# Mutating a nanobody against a HicB-like antitoxin

The target was the HicB-like antitoxin of toxin-antitoxin system domain-containing protein, from bacteria.

Target sequence: MKDVNYYDALPWEVQIERDLRKDGSIYYVARHPEFGPVSGPIGTGSTPEEALVELREARRSLIRVLLERGDSIPDPRPVKAAVS

Starting nanobody, numbered sequentially like the target: QVQLQESGGGLVQAGGSLRLSCAASGRTLIIRTIGWFRQAPGKEREFVATITWFTGRTYYTDSVKGRFTISRDNAKNTVYLQMNSLKPDDTAVYYCAAGVGRPDPTTDESDYQYWGQGTQVTVSS

Predicted structure:
């Protein structure tokens, strides 16, 4: 059975961007693009490392919800051609 | 598109407690934060509390710290505001709101795109 730990261990791509809060301070936003443009997990933090920690927490929580609903979960692994 | 519906308001004596619920429906996977705001008669609407949808980080306005607790249940698409030690100054219409644009929690109501219709809380002395 595929569970949260199975999906959490997949090779998700990470995108990190530097952005500004409304007060002008710098923070970092981390995402996994495989979830699509609007529904993916997001982590934030004052450093890239903090954003990555939060991203993993968000990813695990989102996967848990998707599994409970029976919704599809993206597969970040390459299509069969990448295996050969 | 997200729809929000508040419930749990009512009349309570000072020192009492109420628990508000905010049920989300529609495209709930786009929600980043849920916030509670309140508006007393003749006053501007003000921030009360916010929680990040998937990670559960919370922020409170100073006047409610230690008395109010915000929580969420992602499986039920619901956010709760537990209000203890209520004071007459807490009397207001309470609104829940969903933010989908900014990834960080915010106290600014202009960062929340979807709003419930509000639920009245009245605290008598």
């Amino acid at each position: 059975m595929k569970d949260v730990n199975y999906y959490d261990a997949l090779p998700w791509e990470v995108q990190i961007e530097r952005d500004l809060r409304k007060d002008g301070s710098i923070y970092y936003v981390a995402r996994h693009p495989e979830f699509g443009p609007v529904s993916g997990p997001i982590g934030t933090g004052s450093t890239p490392e903090e954003a990555l920690v939060e991203l993993r927490e968000a990813r695990r929580s989102l996967i848990r919800v998707l599994l409970e609903r029976g919704d599809s979960i993206p597969d970040p692994r390459p299509v069969k051609a990448a295996v050969s | 598109q997200v729809q929000l519906q508040e419930s749990g308001g009512g009349l309570v004596q000072a020192g009492g407690s109420l628990r508000l619920s905010c049920a989300a429906s529609g495209r709930t996977l786009i929600i980043r934060t849920i916030g509670w705001f309140r508006q007393a008669p003749g006053k501007e609407r003000e921030f009360v509390a916010t929680i990040t949808w998937f990670t559960g980080r919370t922020y409170y306005t100073d006047s409610v710290k230690g008395r109010f607790t915000i929580s969420r249940d992602n499986a039920k698409n619901t956010v709760y505001l537990q209000m203890n030690s209520l004071k007459p100054d807490d009397t207001a219409v309470y609104y829940c709101a969903a933010g989908v644009g900014r990834p960080d929690p915010t106290t600014d109501e202009s960062d929340y795109q979807y709003w419930g219709q509000g639920t009245q809380v009245t605290v008598s002395s």

All structures and effects on binding here were computed predictions, and none was measured.

## Lysine in place of Thr52

The nanobody's Thr52, in CDR2, had no steady contact with the target. With lysine there, interaction was predicted to be favoured, and this design became the reference against which the next was judged.

Lys52 hydrogen-bonded to Thr44 on a target strand, and packed and formed a salt bridge with Glu54 on a target helix. Its length and positive charge probably let it reach partners that threonine could not.

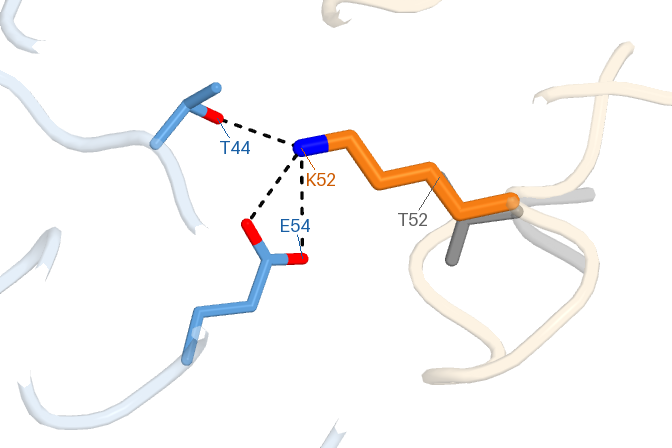
Lysine in place of Thr52 near Thr44 and Glu54, with the old side chain gray, the new one orange and target residues blue. Only one of the repeated predictions is pictured each time, with dashes for its possible hydrogen bonds; the text follows the consensus of the predictions, so the two can differ.

## Asparagine in place of Arg57

Arg57, also in CDR2, packed against the target's Glu54 and formed a salt bridge with it. The asparagine variant looked like a worse predicted binder than the reference and was dropped.

Asn57 only grazed Glu54, and the nanobody's Thr55 lost a hydrogen bond to that glutamate. A short, neutral amide probably could not replace a long, charged side chain.

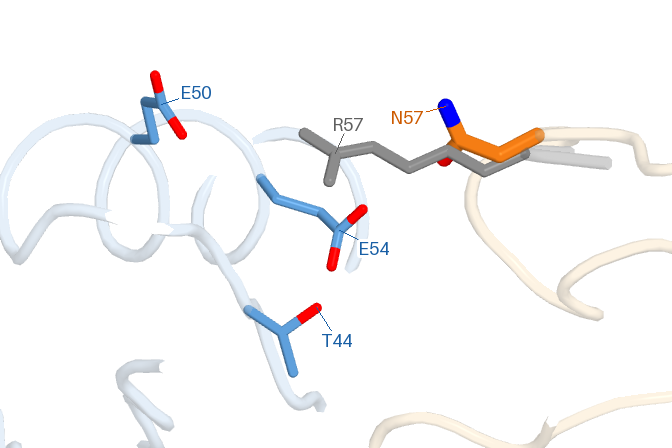
Asparagine in place of Arg57, with the target's Thr44, Glu50 and Glu54.

## Lysine in place of Arg57, serine in place of Asp108

Arg57 paired with the target's Glu54, while Asp108 in CDR3 formed a salt bridge with the target's Lys22. Against the reference, this design likely lost on predicted binding, and it was discarded.

Lys57 kept the salt bridge but not the packing, and Ser108 hardly reached Lys22. The nanobody's Lys52 and Thr55 also lost contacts. Either mutation could have been responsible.

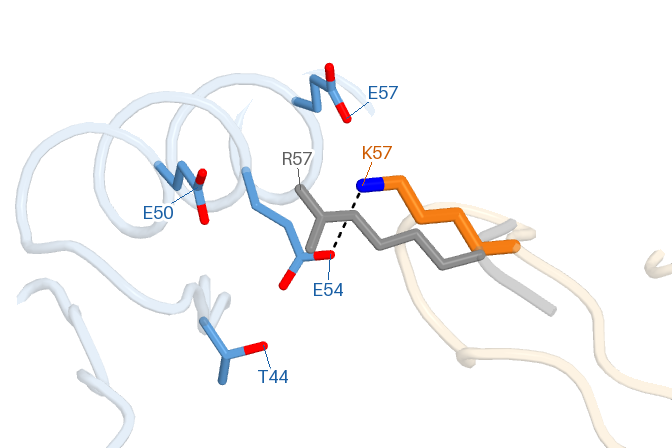
Lysine in place of Arg57, with the target's Thr44, Glu50, Glu54 and Glu57.

## Alanine in place of Thr55

Thr55 in CDR2 lay against the target's helical Glu54, Glu57 and Ala58, hydrogen-bonding to Glu54. With alanine, the model favoured interaction, and this design became the reference.

Ala55 still packed on Glu54 and Ala58, and the framework's Arg72 gained a hydrogen bond to the target's Ser61. A smaller side chain may have let the loop settle better against the helix, outweighing the lost bond.

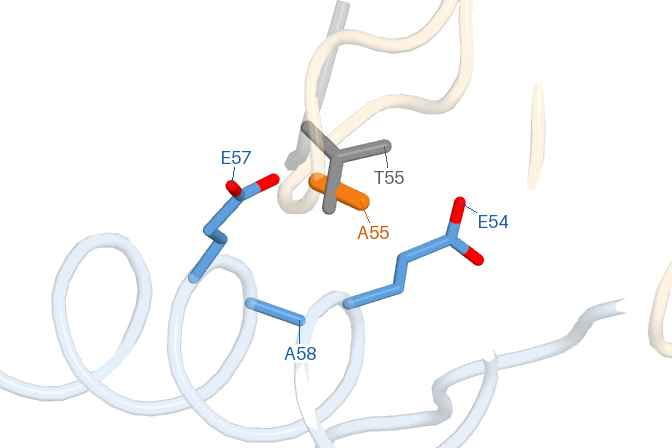
Alanine in place of Thr55, with the target's Glu54, Glu57 and Ala58.

## Serine in place of Thr33

Thr33 in CDR1 made no lasting target contact. The serine variant looked like neither a better nor a worse predicted binder, so threonine stayed.

Ser33 made no lasting contact either, suggesting that the missing methyl group mattered little to the interface.

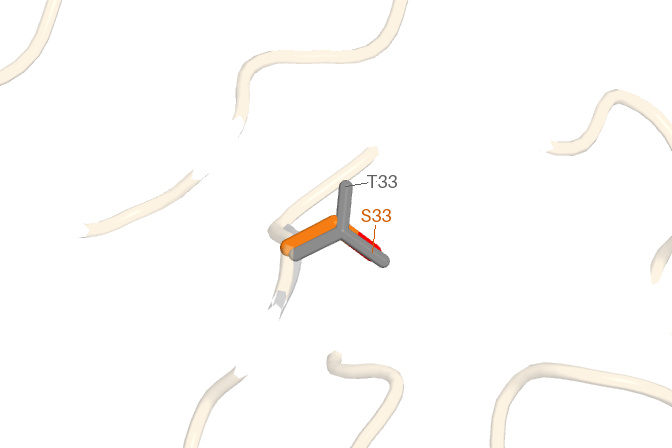
Serine in place of Thr33, with no target residue close enough to draw.

## Leucine in place of Phe54, tryptophan in place of Arg57

Phe54 in CDR2 packed on the target's Ala58, Ser61 and Leu62, and its backbone hydrogen-bonded to Ser61. Arg57 bonded to the target's Thr44 backbone and paired with Glu54. Against the reference, the double mutation was predicted to lose and was rejected.

Leu54 kept the same partners. Trp57 spread over the target's Glu50, Val53, Glu54 and Glu57, hydrogen-bonding to the last, but gave up the salt bridge. Broader contact may not have compensated for lost charge, although leucine could also have contributed.

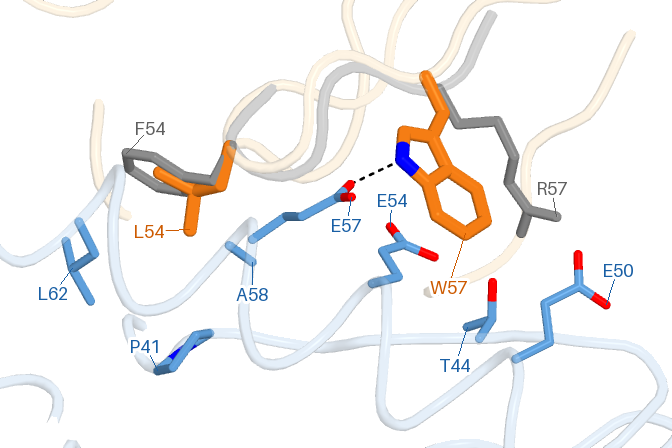
Leucine in place of Phe54 and tryptophan in place of Arg57, with target residues including Glu50, Glu54, Glu57, Ala58 and Leu62.

## Histidine in place of Ala55, glutamate in place of Ser110

Ala55 rested on the target's Glu54 and Ala58, and Ser110 in CDR3 hydrogen-bonded to its Lys22. With both mutations, predicted interaction was strongly disfavoured, and neither was kept.

His55 packed on the target's Glu54 and Glu57, hydrogen-bonding to the latter, and Glu110 formed a salt bridge with Lys22. However, the nanobody's Arg57 lost its bond to the target's Thr44. Histidine may have crowded CDR2, but its effect was not isolated.

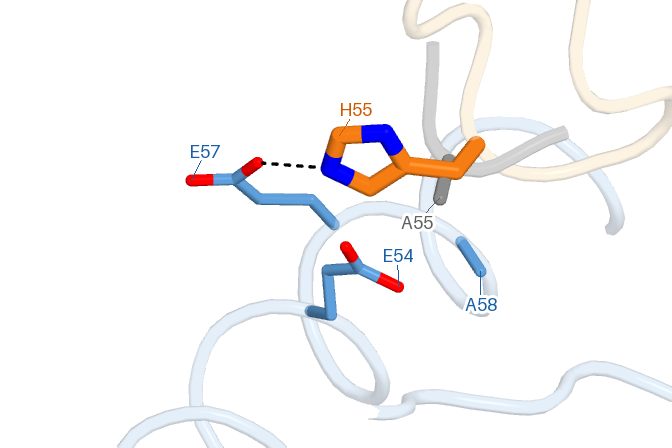
Histidine in place of Ala55, with the target's Glu54, Glu57 and Ala58.

## Glycine in place of Leu29, valine in place of Ile30

In CDR1, Leu29 packed on the target's Arg69 and Ile30 on its Val38. The variant looked like a weaker binder in the prediction and was set aside.

Gly29 made a backbone hydrogen bond to the target's Ser39, while Val30 merely brushed Val38 and Ser39. Arg57 again lost its bond to the target's Thr44. Reduced packing or glycine's extra flexibility could have been the cost.

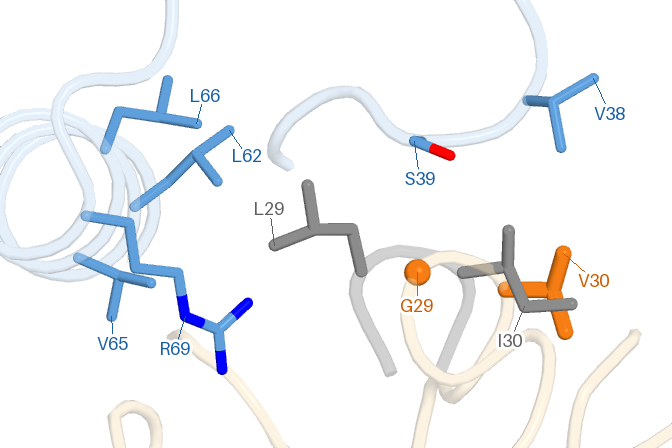
Glycine in place of Leu29 and valine in place of Ile30, with target residues including Val38, Ser39 and Arg69.

## Serine in place of Ile30, isoleucine in place of Pro105

Ile30 packed on Val38 in a target loop, while Pro105 in CDR3 had no steady contact. Against the reference, this pair likely won on predicted binding, and both were carried forward.

Ser30 only skimmed the target's Val38 and Ser39, and Ile105 had no steady partner. The contacts did not explain the gain, and neither mutation could be credited alone.

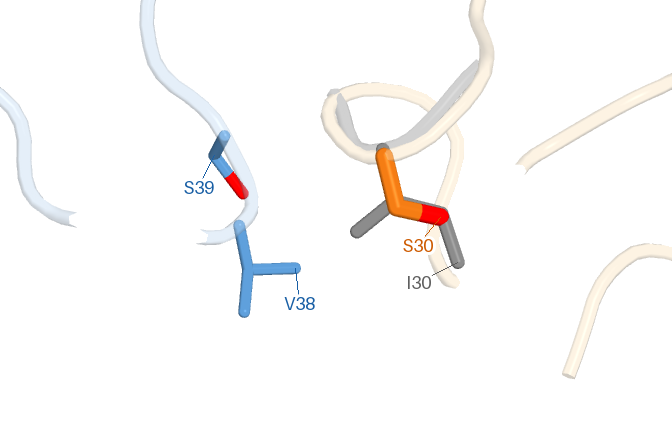
Serine in place of Ile30, with the target's Val38 and Ser39.

## Glutamate in place of Asp104, threonine in place of Ser110

Asp104 in CDR3 formed a salt bridge with the target's Arg21, packed on Tyr27 and Thr44, and hydrogen-bonded to Thr44. Ser110 now scarcely met the target's Lys22. Predicted interaction was essentially unaffected by the pair, and the reference stood.

Glu104 retained most of these contacts but approached the like charge of the target's Glu54, while Thr110 remained peripheral. Both conservative mutations appeared to be tolerated.

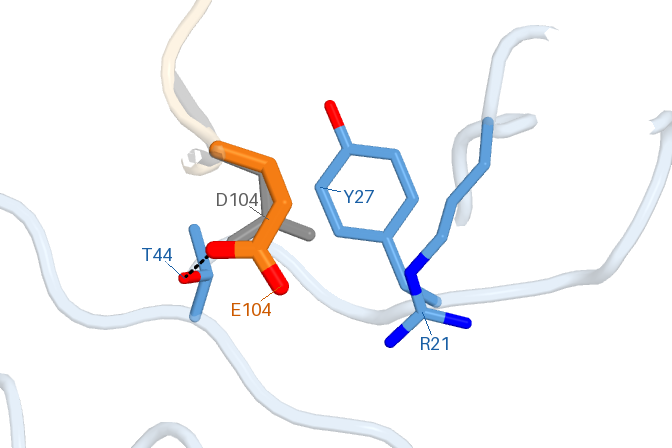
Glutamate in place of Asp104, with the target's Arg21, Tyr27 and Thr44.

## Serine in place of Arg32, tyrosine in place of Asp111

Arg32 in CDR1 hydrogen-bonded to the target's Val38 backbone and packed on Ile42, despite lying near its positive Arg31. Asp111 in CDR3 paired with the target's Lys22. The variant looked like a poorer predicted binder and was dropped.

Ser32 had no steady contact, and Tyr111 packed on Lys22 without a salt bridge. Either loss could have mattered, as could accompanying shifts in CDR3.

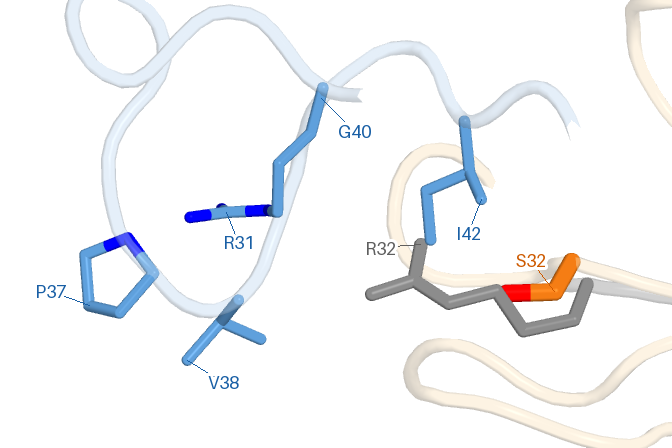
Serine in place of Arg32, with target residues including Arg31, Val38 and Ile42.

## Tyrosine in place of Asp104

Asp104 contacted the target's Arg21, Tyr27 and Thr44. Against the reference, tyrosine likely tied on predicted binding, so aspartate remained.

Tyr104 packed on Arg21 and Tyr27 and hydrogen-bonded to the target's Lys22 backbone. These contacts may have offset the lost salt bridge, suggesting that this position did not require an acid.

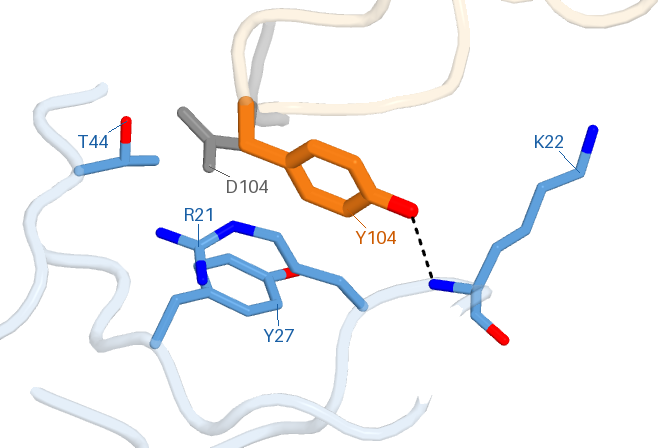
Tyrosine in place of Asp104, with the target's Arg21, Lys22, Tyr27 and Thr44.

## Asparagine in place of Pro103

Pro103 in CDR3 packed on the target's Tyr27, Val29 and Ile42. With asparagine, computed interaction was about unchanged, and proline stayed.

Asn103 made only slight contact with Tyr27, and the nanobody's Lys52 lost its contacts. Meanwhile, its Arg102 gained salt bridges to the target's Glu17 and Asp19 and packed on Val29. The tie may therefore have reflected a rearrangement that balanced losses with gains.

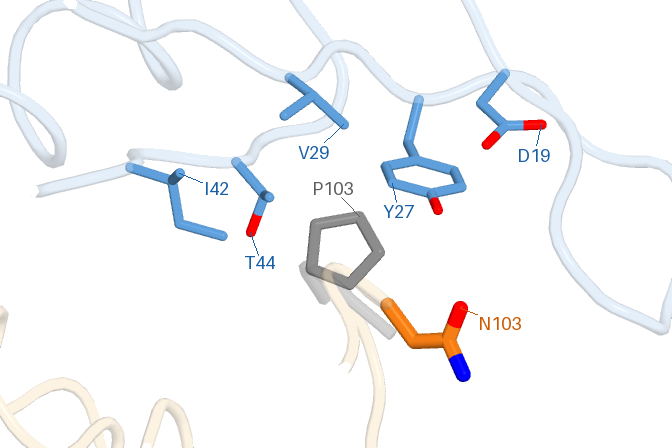
Asparagine in place of Pro103, with target residues including Asp19, Tyr27, Val29 and Ile42.

## Valine in place of Leu29, glutamate in place of Arg57

Leu29 lightly touched the target's Val38, Ser39, Leu62, Val65, Leu66 and Arg69. Arg57 hydrogen-bonded to its Thr44 and paired with Glu54. This variant looked like a far worse predicted binder and was rejected.

Val29 kept some glancing contacts, while Glu57 placed a negative charge beside the target's Glu54. Turning attraction into repulsion was the likelier cause, though valine was not tested alone.

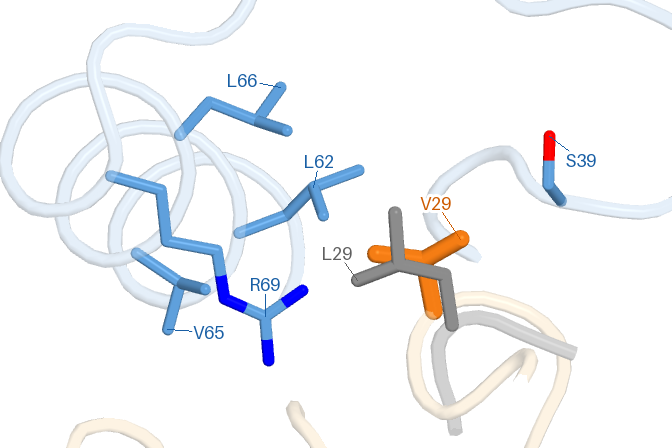
Valine in place of Leu29, with the target's Ser39, Leu62, Val65, Leu66 and Arg69.

## Tryptophan in place of Arg32

Arg32 reached the target's Val38 backbone and Ile42. Against the reference, tryptophan likely lost on predicted binding and was not kept.

Like serine earlier, Trp32 found no steady partner, and the nanobody's Pro103 again came off the target's Tyr27. Arginine's flexible reach and hydrogen-bonding tip probably mattered more than bulk.

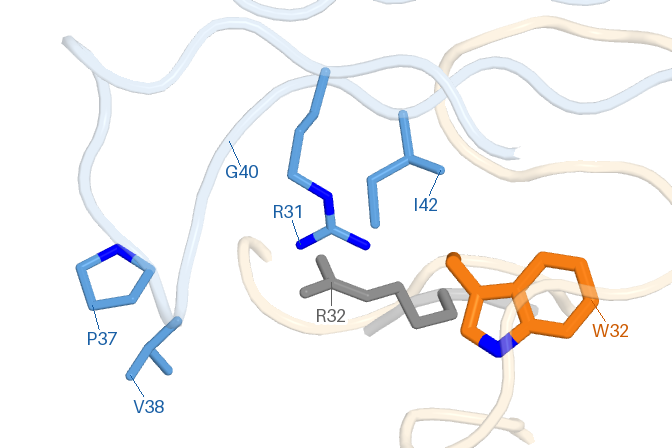
Tryptophan in place of Arg32, with target residues including Arg31, Val38 and Ile42.

## Valine in place of Phe54

Phe54 covered Ala58, Ser61 and Leu62 on the target helix. With valine, predicted interaction was heavily disfavoured, and phenylalanine stayed.

Val54 kept the backbone hydrogen bond and touched Ala58 and Leu62, but no longer packed on Ser61. It was probably too small to cover this largely nonpolar patch.

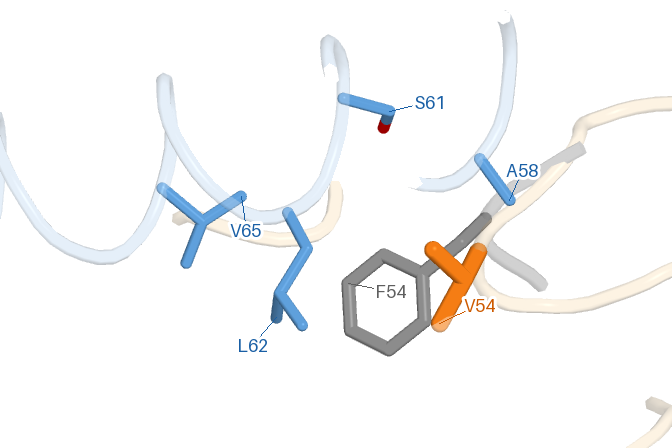
Valine in place of Phe54, with the target's Ala58, Ser61, Leu62 and Val65.

## Isoleucine in place of Phe54

Phe54 again began with its ring against the target helix. The isoleucine variant looked like a worse predicted binder than the reference and was discarded.

Ile54 had the same partners as valine, and the framework's Arg72 lost its bond to the target's Ser61. Its extra carbon may explain why it lost less than valine did.

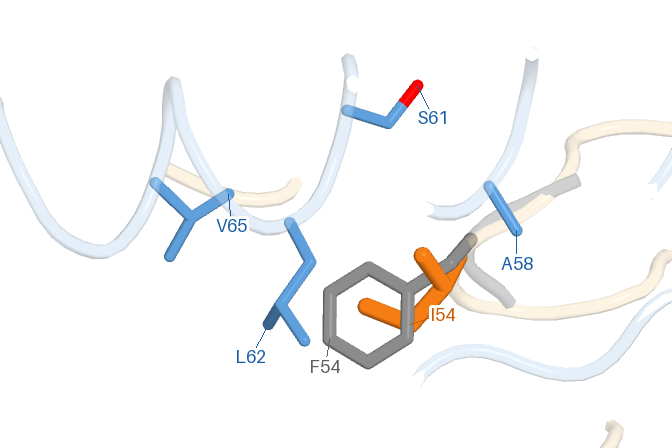
Isoleucine in place of Phe54, with the target's Ala58, Ser61, Leu62 and Val65.

## Glycine in place of Phe54

Phe54 supplied both side-chain packing and a backbone bond to the target's Ser61. Against the reference, glycine was predicted to lose by a wide margin and was dropped.

Gly54 retained only the backbone bond. The framework's Asn74 traded packing on the target's Val65 for a hydrogen bond to Ser61. Hydrogen bonds apparently could not replace the ring's packing.

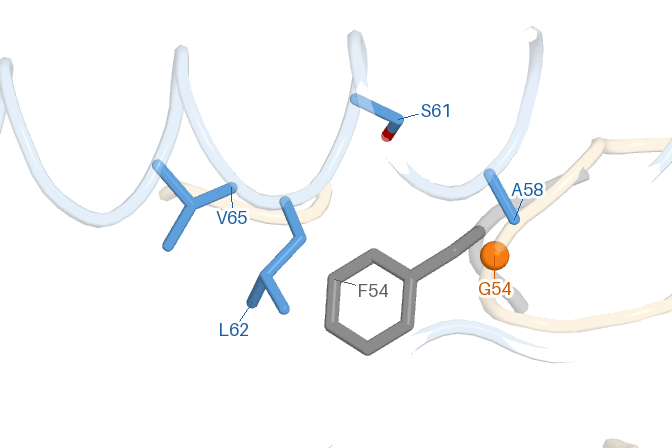
Glycine in place of Phe54, with the target's Ala58, Ser61, Leu62 and Val65.

## Valine in place of Arg102

Arg102 in CDR3 packed on the target's Lys22, bringing two positive charges together. With valine, predicted interaction was largely unaffected, and arginine remained.

Val102 had no steady contact. Lost packing and relieved repulsion may have cancelled out.

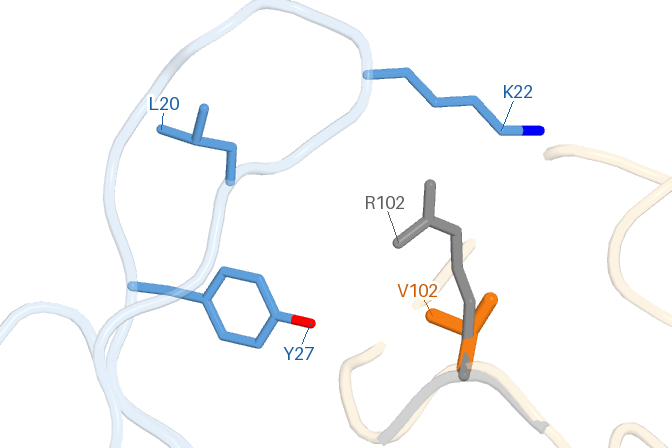
Valine in place of Arg102, with the target's Leu20, Lys22 and Tyr27.

## The best design

The best design carried serine in place of Ile30, lysine in place of Thr52, alanine in place of Thr55 and isoleucine in place of Pro105. It was predicted to bind far better than the starting nanobody, with a confidently modelled interface.

Its sequence: QVQLQESGGGLVQAGGSLRLSCAASGRTLSIRTIGWFRQAPGKEREFVATIKWFAGRTYYTDSVKGRFTISRDNAKNTVYLQMNSLKPDDTAVYYCAAGVGRPDITTDESDYQYWGQGTQVTVSS

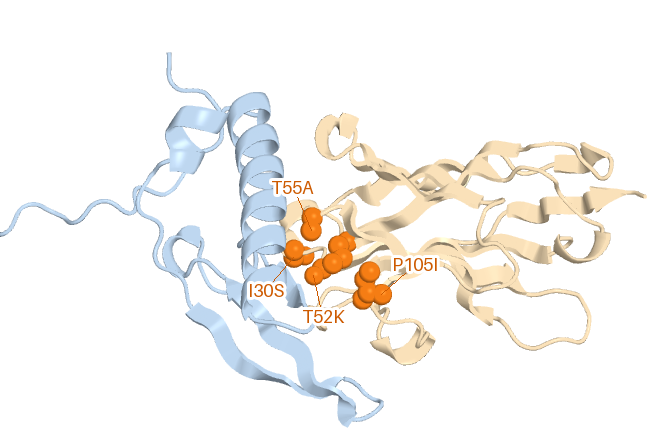
The final complex, with the target pale blue, the nanobody pale orange and the mutated side chains as orange spheres.

## What the predictions favoured

The clearest preferences lay in CDR2. The predictions favoured phenylalanine at nanobody position 54, covering the target's Ala58, Ser61 and Leu62, with a small alanine beside it at 55. They also favoured long, positive side chains, Lys52 and Arg57, reaching the target's Glu54 and Thr44.

In CDR1, arginine was preferred at 32, against the target's Val38 and Ile42. In CDR3, Asp108 and Asp111 paired with the target's Lys22, although each was replaced only in a losing double mutation. Nanobody positions 33 and 102 to 104 tolerated the replacements tried. Ser30 and Ile105 were favoured together, for reasons that remained unclear.

The predictions argued against shrinking the nanobody's Phe54, replacing Arg32 or removing the positive charge at 57. Less certainly, they also argued against an acid at 57, bulk at 55 and a smaller residue at 29.